# Side-chain changes in a minibinder against the HicA toxin

The site on HicA, the toxin of a bacterial toxin-antitoxin pair, posed a mixed chemical problem. A tyrosine, a proline and a glycine offered a small surface for nonpolar packing, while charged side chains and polar backbone groups lay close by. A 92-residue helical binder had to accommodate both kinds of chemistry. All structures and outcomes here are computational predictions, with no experiment behind them.

Target sequence: MPMKVREILKLLKQDGWYEVEQEGSHRQFKHPVKKGKVTVPVHSKNDDLTPRTEKSILKQAGLI

Starting binder: SEEEDRRAEEFLADVMRKYFKGMTDEDIKALARELARRLGINPGDVERVAEVIRQFHAVFLEILRENGSVSDKEIRGLAEAALGMFVAIRDQ

The binder met the target with helices 3 and 4. Each step was made from, and compared with, the best design so far, called the parent.

## Step 1: Phe56→Tyr and Leu78→Val

Binder Phe56, in helix 3, rested against target Gly16 and Pro32, and Leu78, in helix 4, against target Tyr18. Changing them to tyrosine and valine was predicted to weaken binding. No reliable complex emerged. The added hydroxyl or the shorter side chain may have disturbed nonpolar packing.

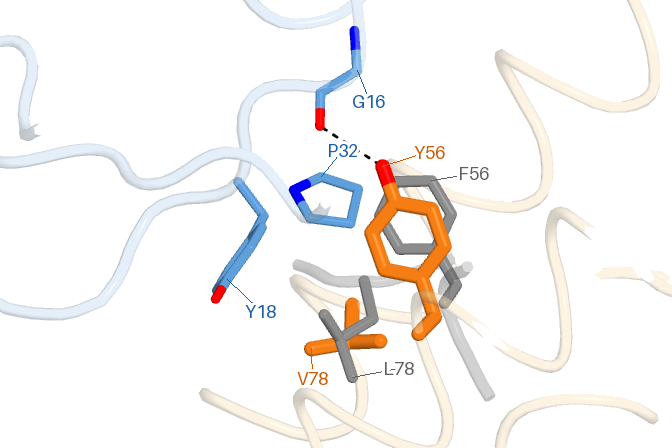
Phe56→Tyr and Leu78→Val beside target Gly16, Tyr18 and Pro32, with old side chains gray, new ones orange and target residues blue. These views use one predicted model apiece and draw its polar contacts as dashes; the discussion ignores those that don't recur across predictions.

## Step 2: Ala36→Val

Ala36, in binder helix 2, had no stable contact with the target. Valine there was computed to be unfavorable, and the binder's placement became uncertain. Interface contacts did not explain this, though a β-branched residue may have suited the helix less well.

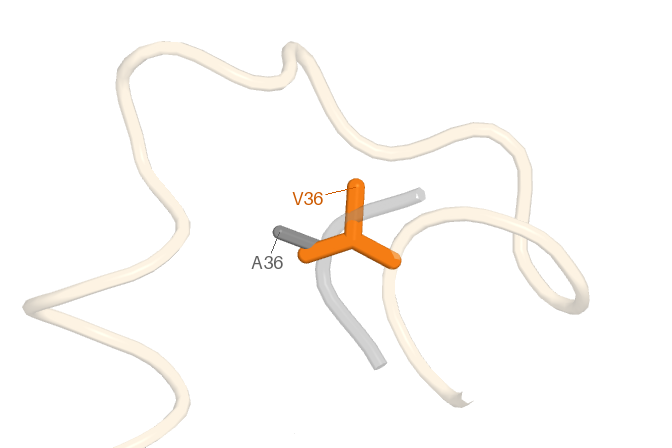
Ala36→Val, with no target residue near enough to draw.

## Step 3: Lys73→Ser

Binder Lys73 sat in helix 4 without a lasting partner on the target. Serine left predicted binding essentially unchanged, and the parent was retained. The new residue made no steady contact either, suggesting that the position mattered little to recognition.

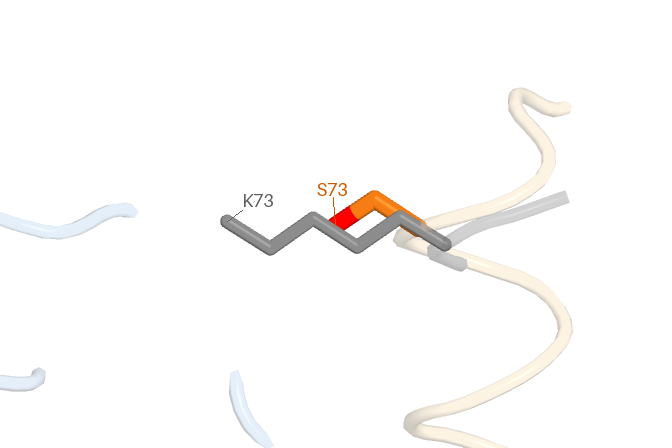
Lys73→Ser, with no target residue within drawing range.

## Step 4: Gly77→Asn

Gly77, in binder helix 4, only grazed target Tyr18. Asparagine brought a large predicted gain, and this design became the parent. Asn77 formed a hydrogen bond to the backbone of target Glu19, a strand residue. Its compact amide probably had the reach and geometry to engage a polar group that glycine had left unused.

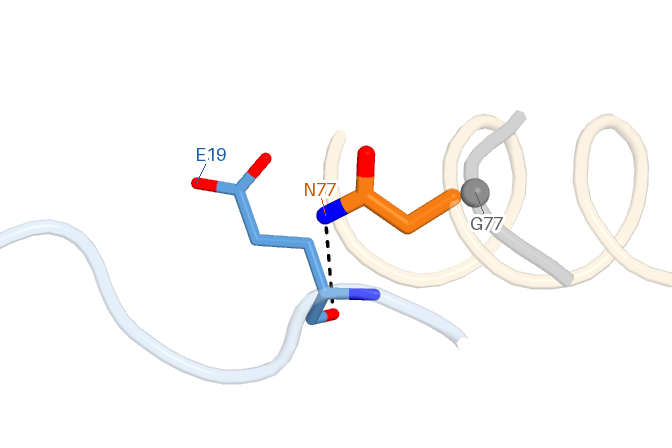
Gly77→Asn beside target Glu19.

## Step 5: Asn77→Tyr and Leu78→Ile

Binder Asn77 held the backbone of target Glu19, while Leu78 leaned on target Tyr18. Tyrosine and isoleucine together were computed to be strongly unfavorable, leaving no dependable binding mode. The ring probably could not reproduce the amide's bond, although altered branching at position 78 may also have contributed.

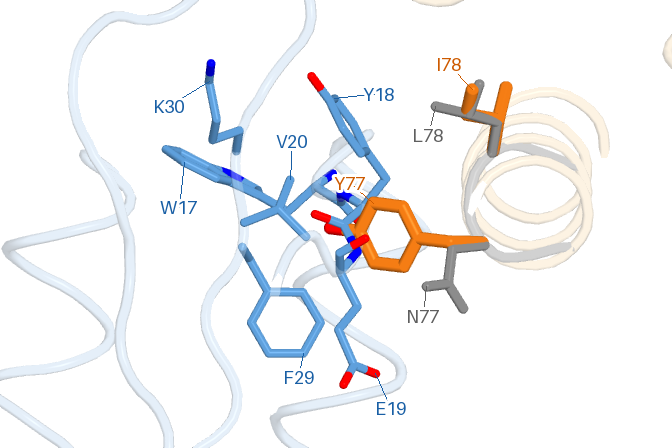
Asn77→Tyr and Leu78→Ile overlaid on the parent's pose, near target Tyr18, Glu19 and Val20.

## Step 6: Asn77→Gly and Ala88→Arg

Binder Asn77, bonded to target Glu19, reverted to glycine, and Ala88, which brushed target Gln14 from helix 4, became arginine. The result was a predicted loss. Arg88 formed a salt bridge with target Asp15, but Gly77 merely skimmed target Tyr18. The new charge pair apparently could not repay the missing backbone bond.

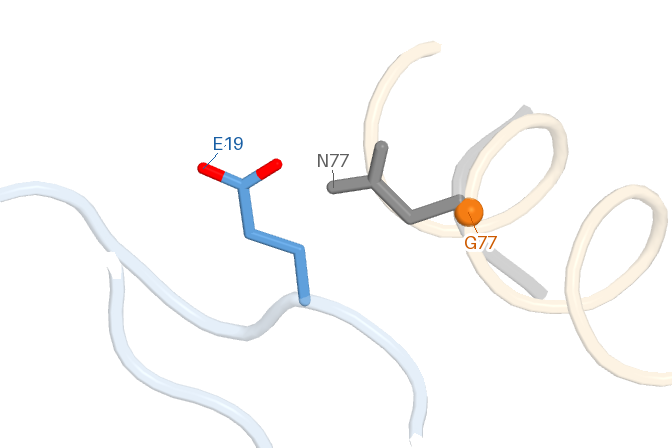
Asn77→Gly beside target Glu19.

## Step 7: Phe56→Lys and Glu80→Gly

Binder Phe56 covered target Gly16 and Pro32, and Glu80, in helix 4, lay against target Lys13 in a salt bridge. Substituting lysine and glycine was predicted to weaken binding greatly. The binder could no longer be placed with confidence. Charge on a nonpolar patch, the lost salt bridge and a more flexible helix were all plausible causes.

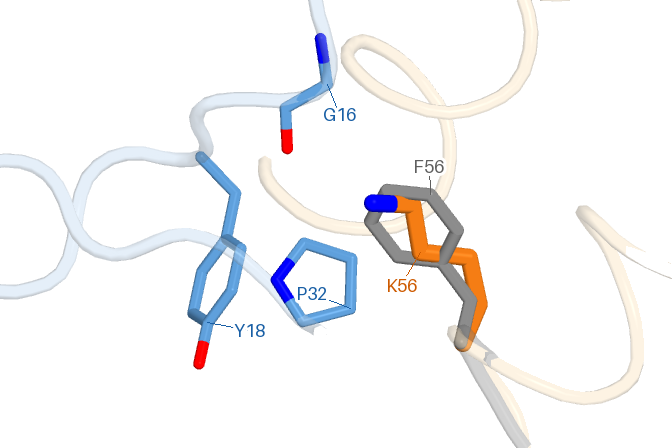
Phe56→Lys overlaid on the parent's pose, with target Gly16, Tyr18 and Pro32.

## Step 8: Asn77→Ser and Glu80→Lys

Serine replaced binder Asn77, the partner of the target's Glu19 backbone, and lysine replaced Glu80, the partner of target Lys13. A large predicted loss followed, without a well-defined complex. The charge reversal probably introduced repulsion from Lys13, though its effect could not be separated from the shortening at position 77.

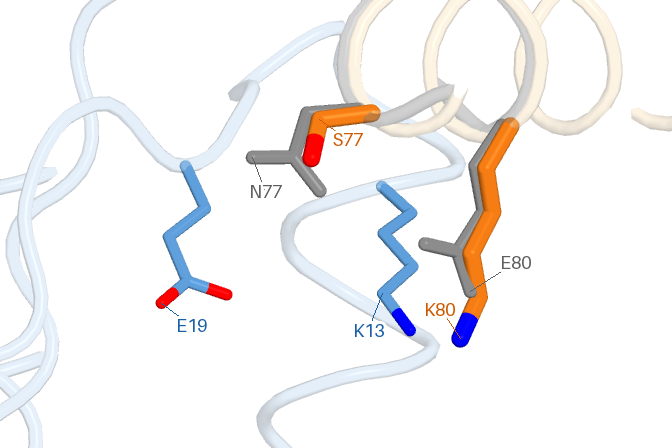
Asn77→Ser and Glu80→Lys overlaid on the parent's pose, with target Lys13 and Glu19.

## Step 9: Val59→Trp and Met85→Tyr

Val59, in binder helix 3, touched target Tyr18 and Pro32, while Met85, in helix 4, lay over target Asp15 and Gly16. Aromatic replacements at both were computed to be highly unfavorable. No trustworthy arrangement was found, perhaps because rigid rings could not fit where a small valine and a pliable methionine had.

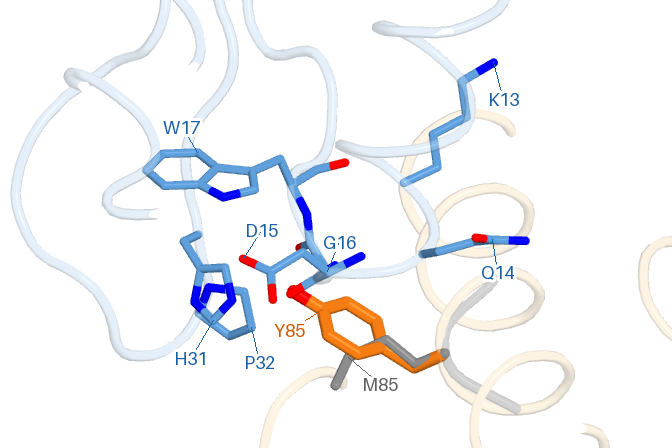
Met85→Tyr overlaid on the parent's pose, near target Gln14, Asp15, Gly16 and Pro32.

## Step 10: Phe56→Asp and Ala81→His

Binder Phe56 contacted target Gly16 and Pro32, and Ala81, in helix 4, sat against target Tyr18. With aspartate and histidine, predicted binding fell sharply and the docking became uncertain. Aspartate would be costly to shield from water, and histidine may have crowded a close approach.

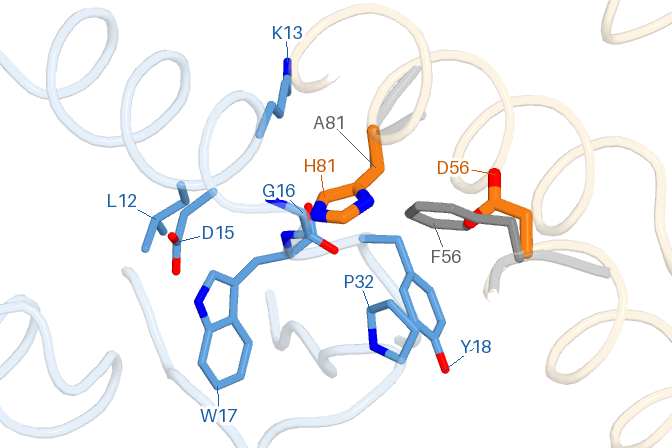
Phe56→Asp and Ala81→His overlaid on the parent's pose, near target Gly16, Trp17, Tyr18 and Pro32.

## Step 11: Ala81→Ser and Gly84→Gln

Binder Ala81 abutted target Tyr18, and Gly84, a turn farther along, scarcely reached target Lys13 and Gln14. Serine and glutamine were predicted to strengthen binding, and both were carried forward.

Ser81 kept the Tyr18 contact and added a hydrogen bond to the backbone of target Trp17. Gln84 settled against Lys13 and Gln14, while binder Phe56 lost its contact with target Gly16. A small hydroxyl reaching the backbone and a longer side chain filling a gap could each have helped, but neither was tried alone.

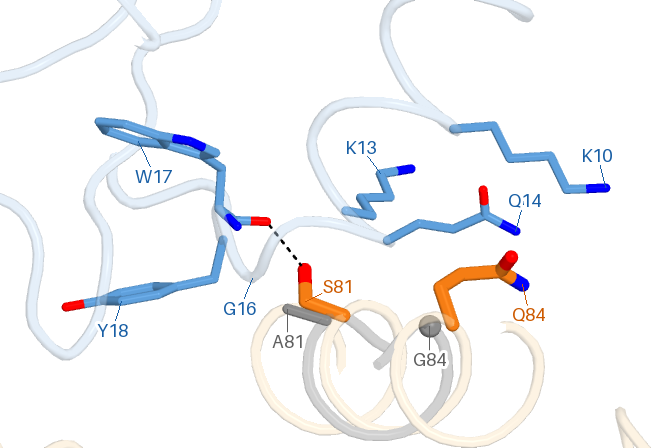
Ala81→Ser and Gly84→Gln beside target Lys13, Gln14, Trp17 and Tyr18.

## Step 12: Glu26→Ala and Leu83→Ile

Neither Glu26, in binder helix 2, nor Leu83, in helix 4, touched the target consistently. Changing them to alanine and isoleucine was computed to be favorable, and the pair joined the parent. The new residues also lacked stable target contacts, so the interface offered no direct explanation. An effect on the binder's own fold was possible.

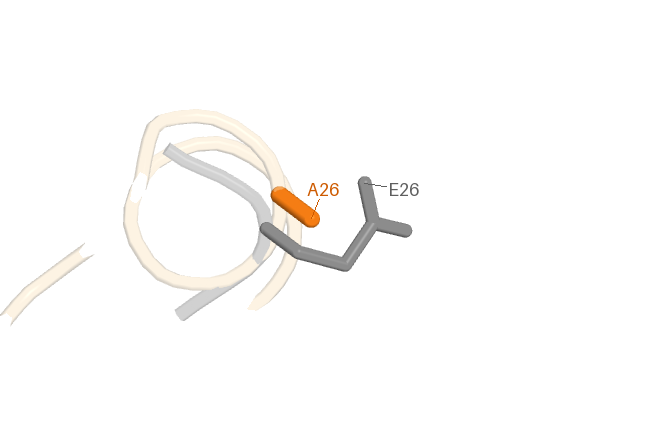
Glu26→Ala, with no target residue close enough to show.

## Step 13: Gln55→Pro

Gln55, in binder helix 3, lay against Pro32 and Val33 in a target loop. Proline produced a large predicted loss, and no reliable complex remained. Besides removing the glutamine side chain, it probably distorted the helix that also presented Phe56 and Val59, since proline lacks the backbone NH needed for helical hydrogen bonding.

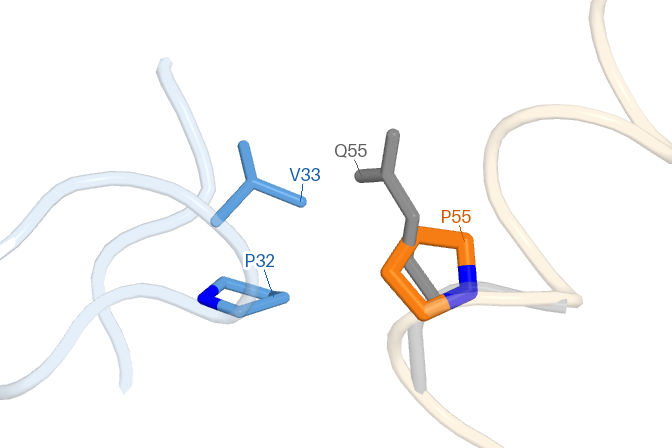
Gln55→Pro overlaid on the parent's pose, with target Pro32 and Val33.

## Step 14: Asn77→His and Gln84→Gly

Binder Asn77 now rested against target Glu19 as well as bonding to its backbone, and Gln84 covered target Lys13 and Gln14. Histidine and glycine were predicted to weaken binding severely. The binder's position was unresolved. The imidazole may have mismatched the backbone geometry, while glycine gave up the glutamine's packing surface.

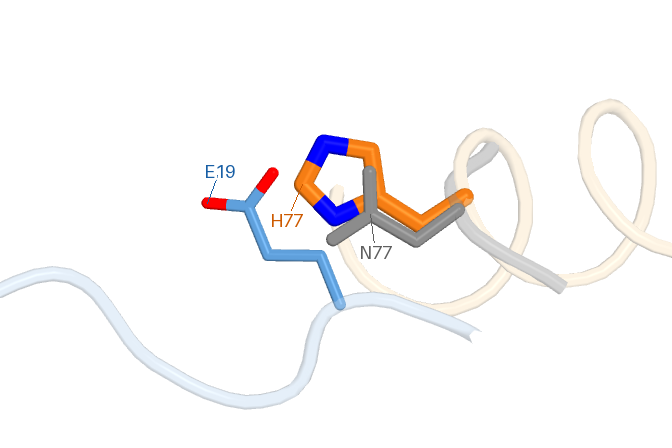
Asn77→His overlaid on the parent's pose, with target Glu19.

## Step 15: Asn77→Ser

This time binder Asn77 was changed alone, with its backbone bond and packing at target Glu19 at stake. Serine was computed to be unfavorable. It preserved a hydrogen bond to that backbone but lost the packing, suggesting that asparagine's extra surface mattered too. Because the complex survived here, Lys80 probably contributed to the larger loss in step 8, although the parents differed.

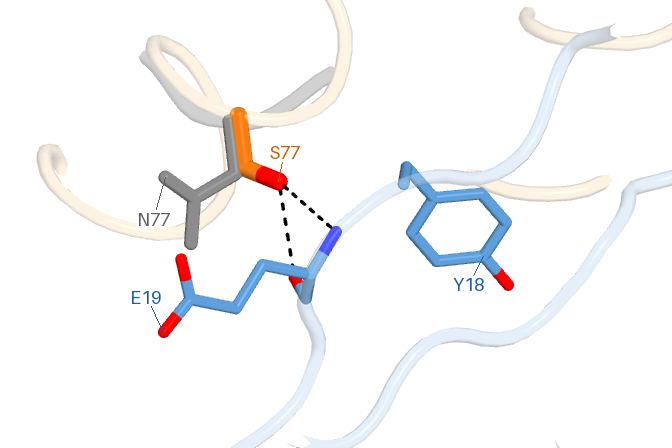
Asn77→Ser beside target Tyr18 and Glu19.

## Step 16: Ser81→Tyr and Met85→Ser

Binder Ser81 touched target Lys13 and Tyr18 and bonded to the Trp17 backbone, while Met85 spanned target Gln14, Asp15 and Gly16. Tyrosine and serine gave a large predicted loss, with no credible placement. Tyrosine was probably too bulky for position 81, and serine may have been too short to cover the target loop.

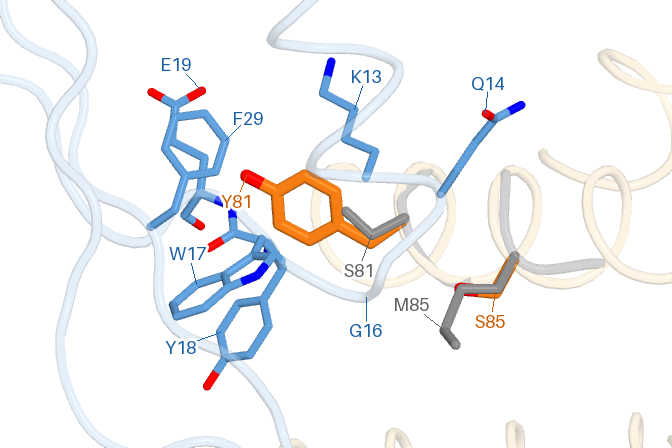
Ser81→Tyr and Met85→Ser overlaid on the parent's pose, near target Lys13, Gly16, Trp17 and Tyr18.

## The final design and what the target wants

The best design was the one from step 12, carrying Glu26→Ala, Gly77→Asn, Ala81→Ser, Leu83→Ile and Gly84→Gln. It showed a large predicted gain over the start and a confidently modelled interface.

Final binder: SEEEDRRAEEFLADVMRKYFKGMTDADIKALARELARRLGINPGDVERVAEVIRQFHAVFLEILRENGSVSDKEIRNLAESAIQMFVAIRDQ

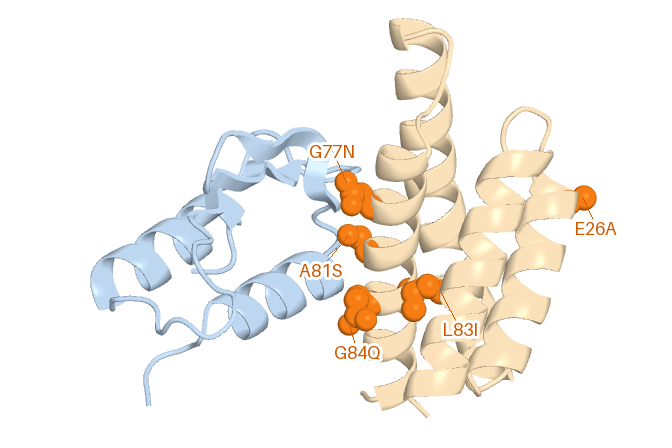
The final complex, with the target pale blue, the binder pale orange and side chains that differ from the start as orange spheres.

The predictions favored a nonpolar center, with binder Phe56, Val59 and Leu78 together covering target Gly16, Tyr18 and Pro32. Beside it, they favored compact polar residues that reached the target's backbone: asparagine at binder position 77 for Glu19, the best-isolated gain, and serine at 81 for Trp17. Longer binder side chains completed the surface, with acidic Glu80 pairing with target Lys13, Gln84 and Met85 covering target Lys13 through Gly16, and Gln55 meeting target Pro32 and Val33.

On the binder, the predictions disfavored proline at 55, valine at 36 and shortening Asn77 to serine. Charge at 56, loss of the acid at 80, and bulky rings at 59, 77, 81 or 85 also looked worth avoiding, though that evidence came only from paired changes.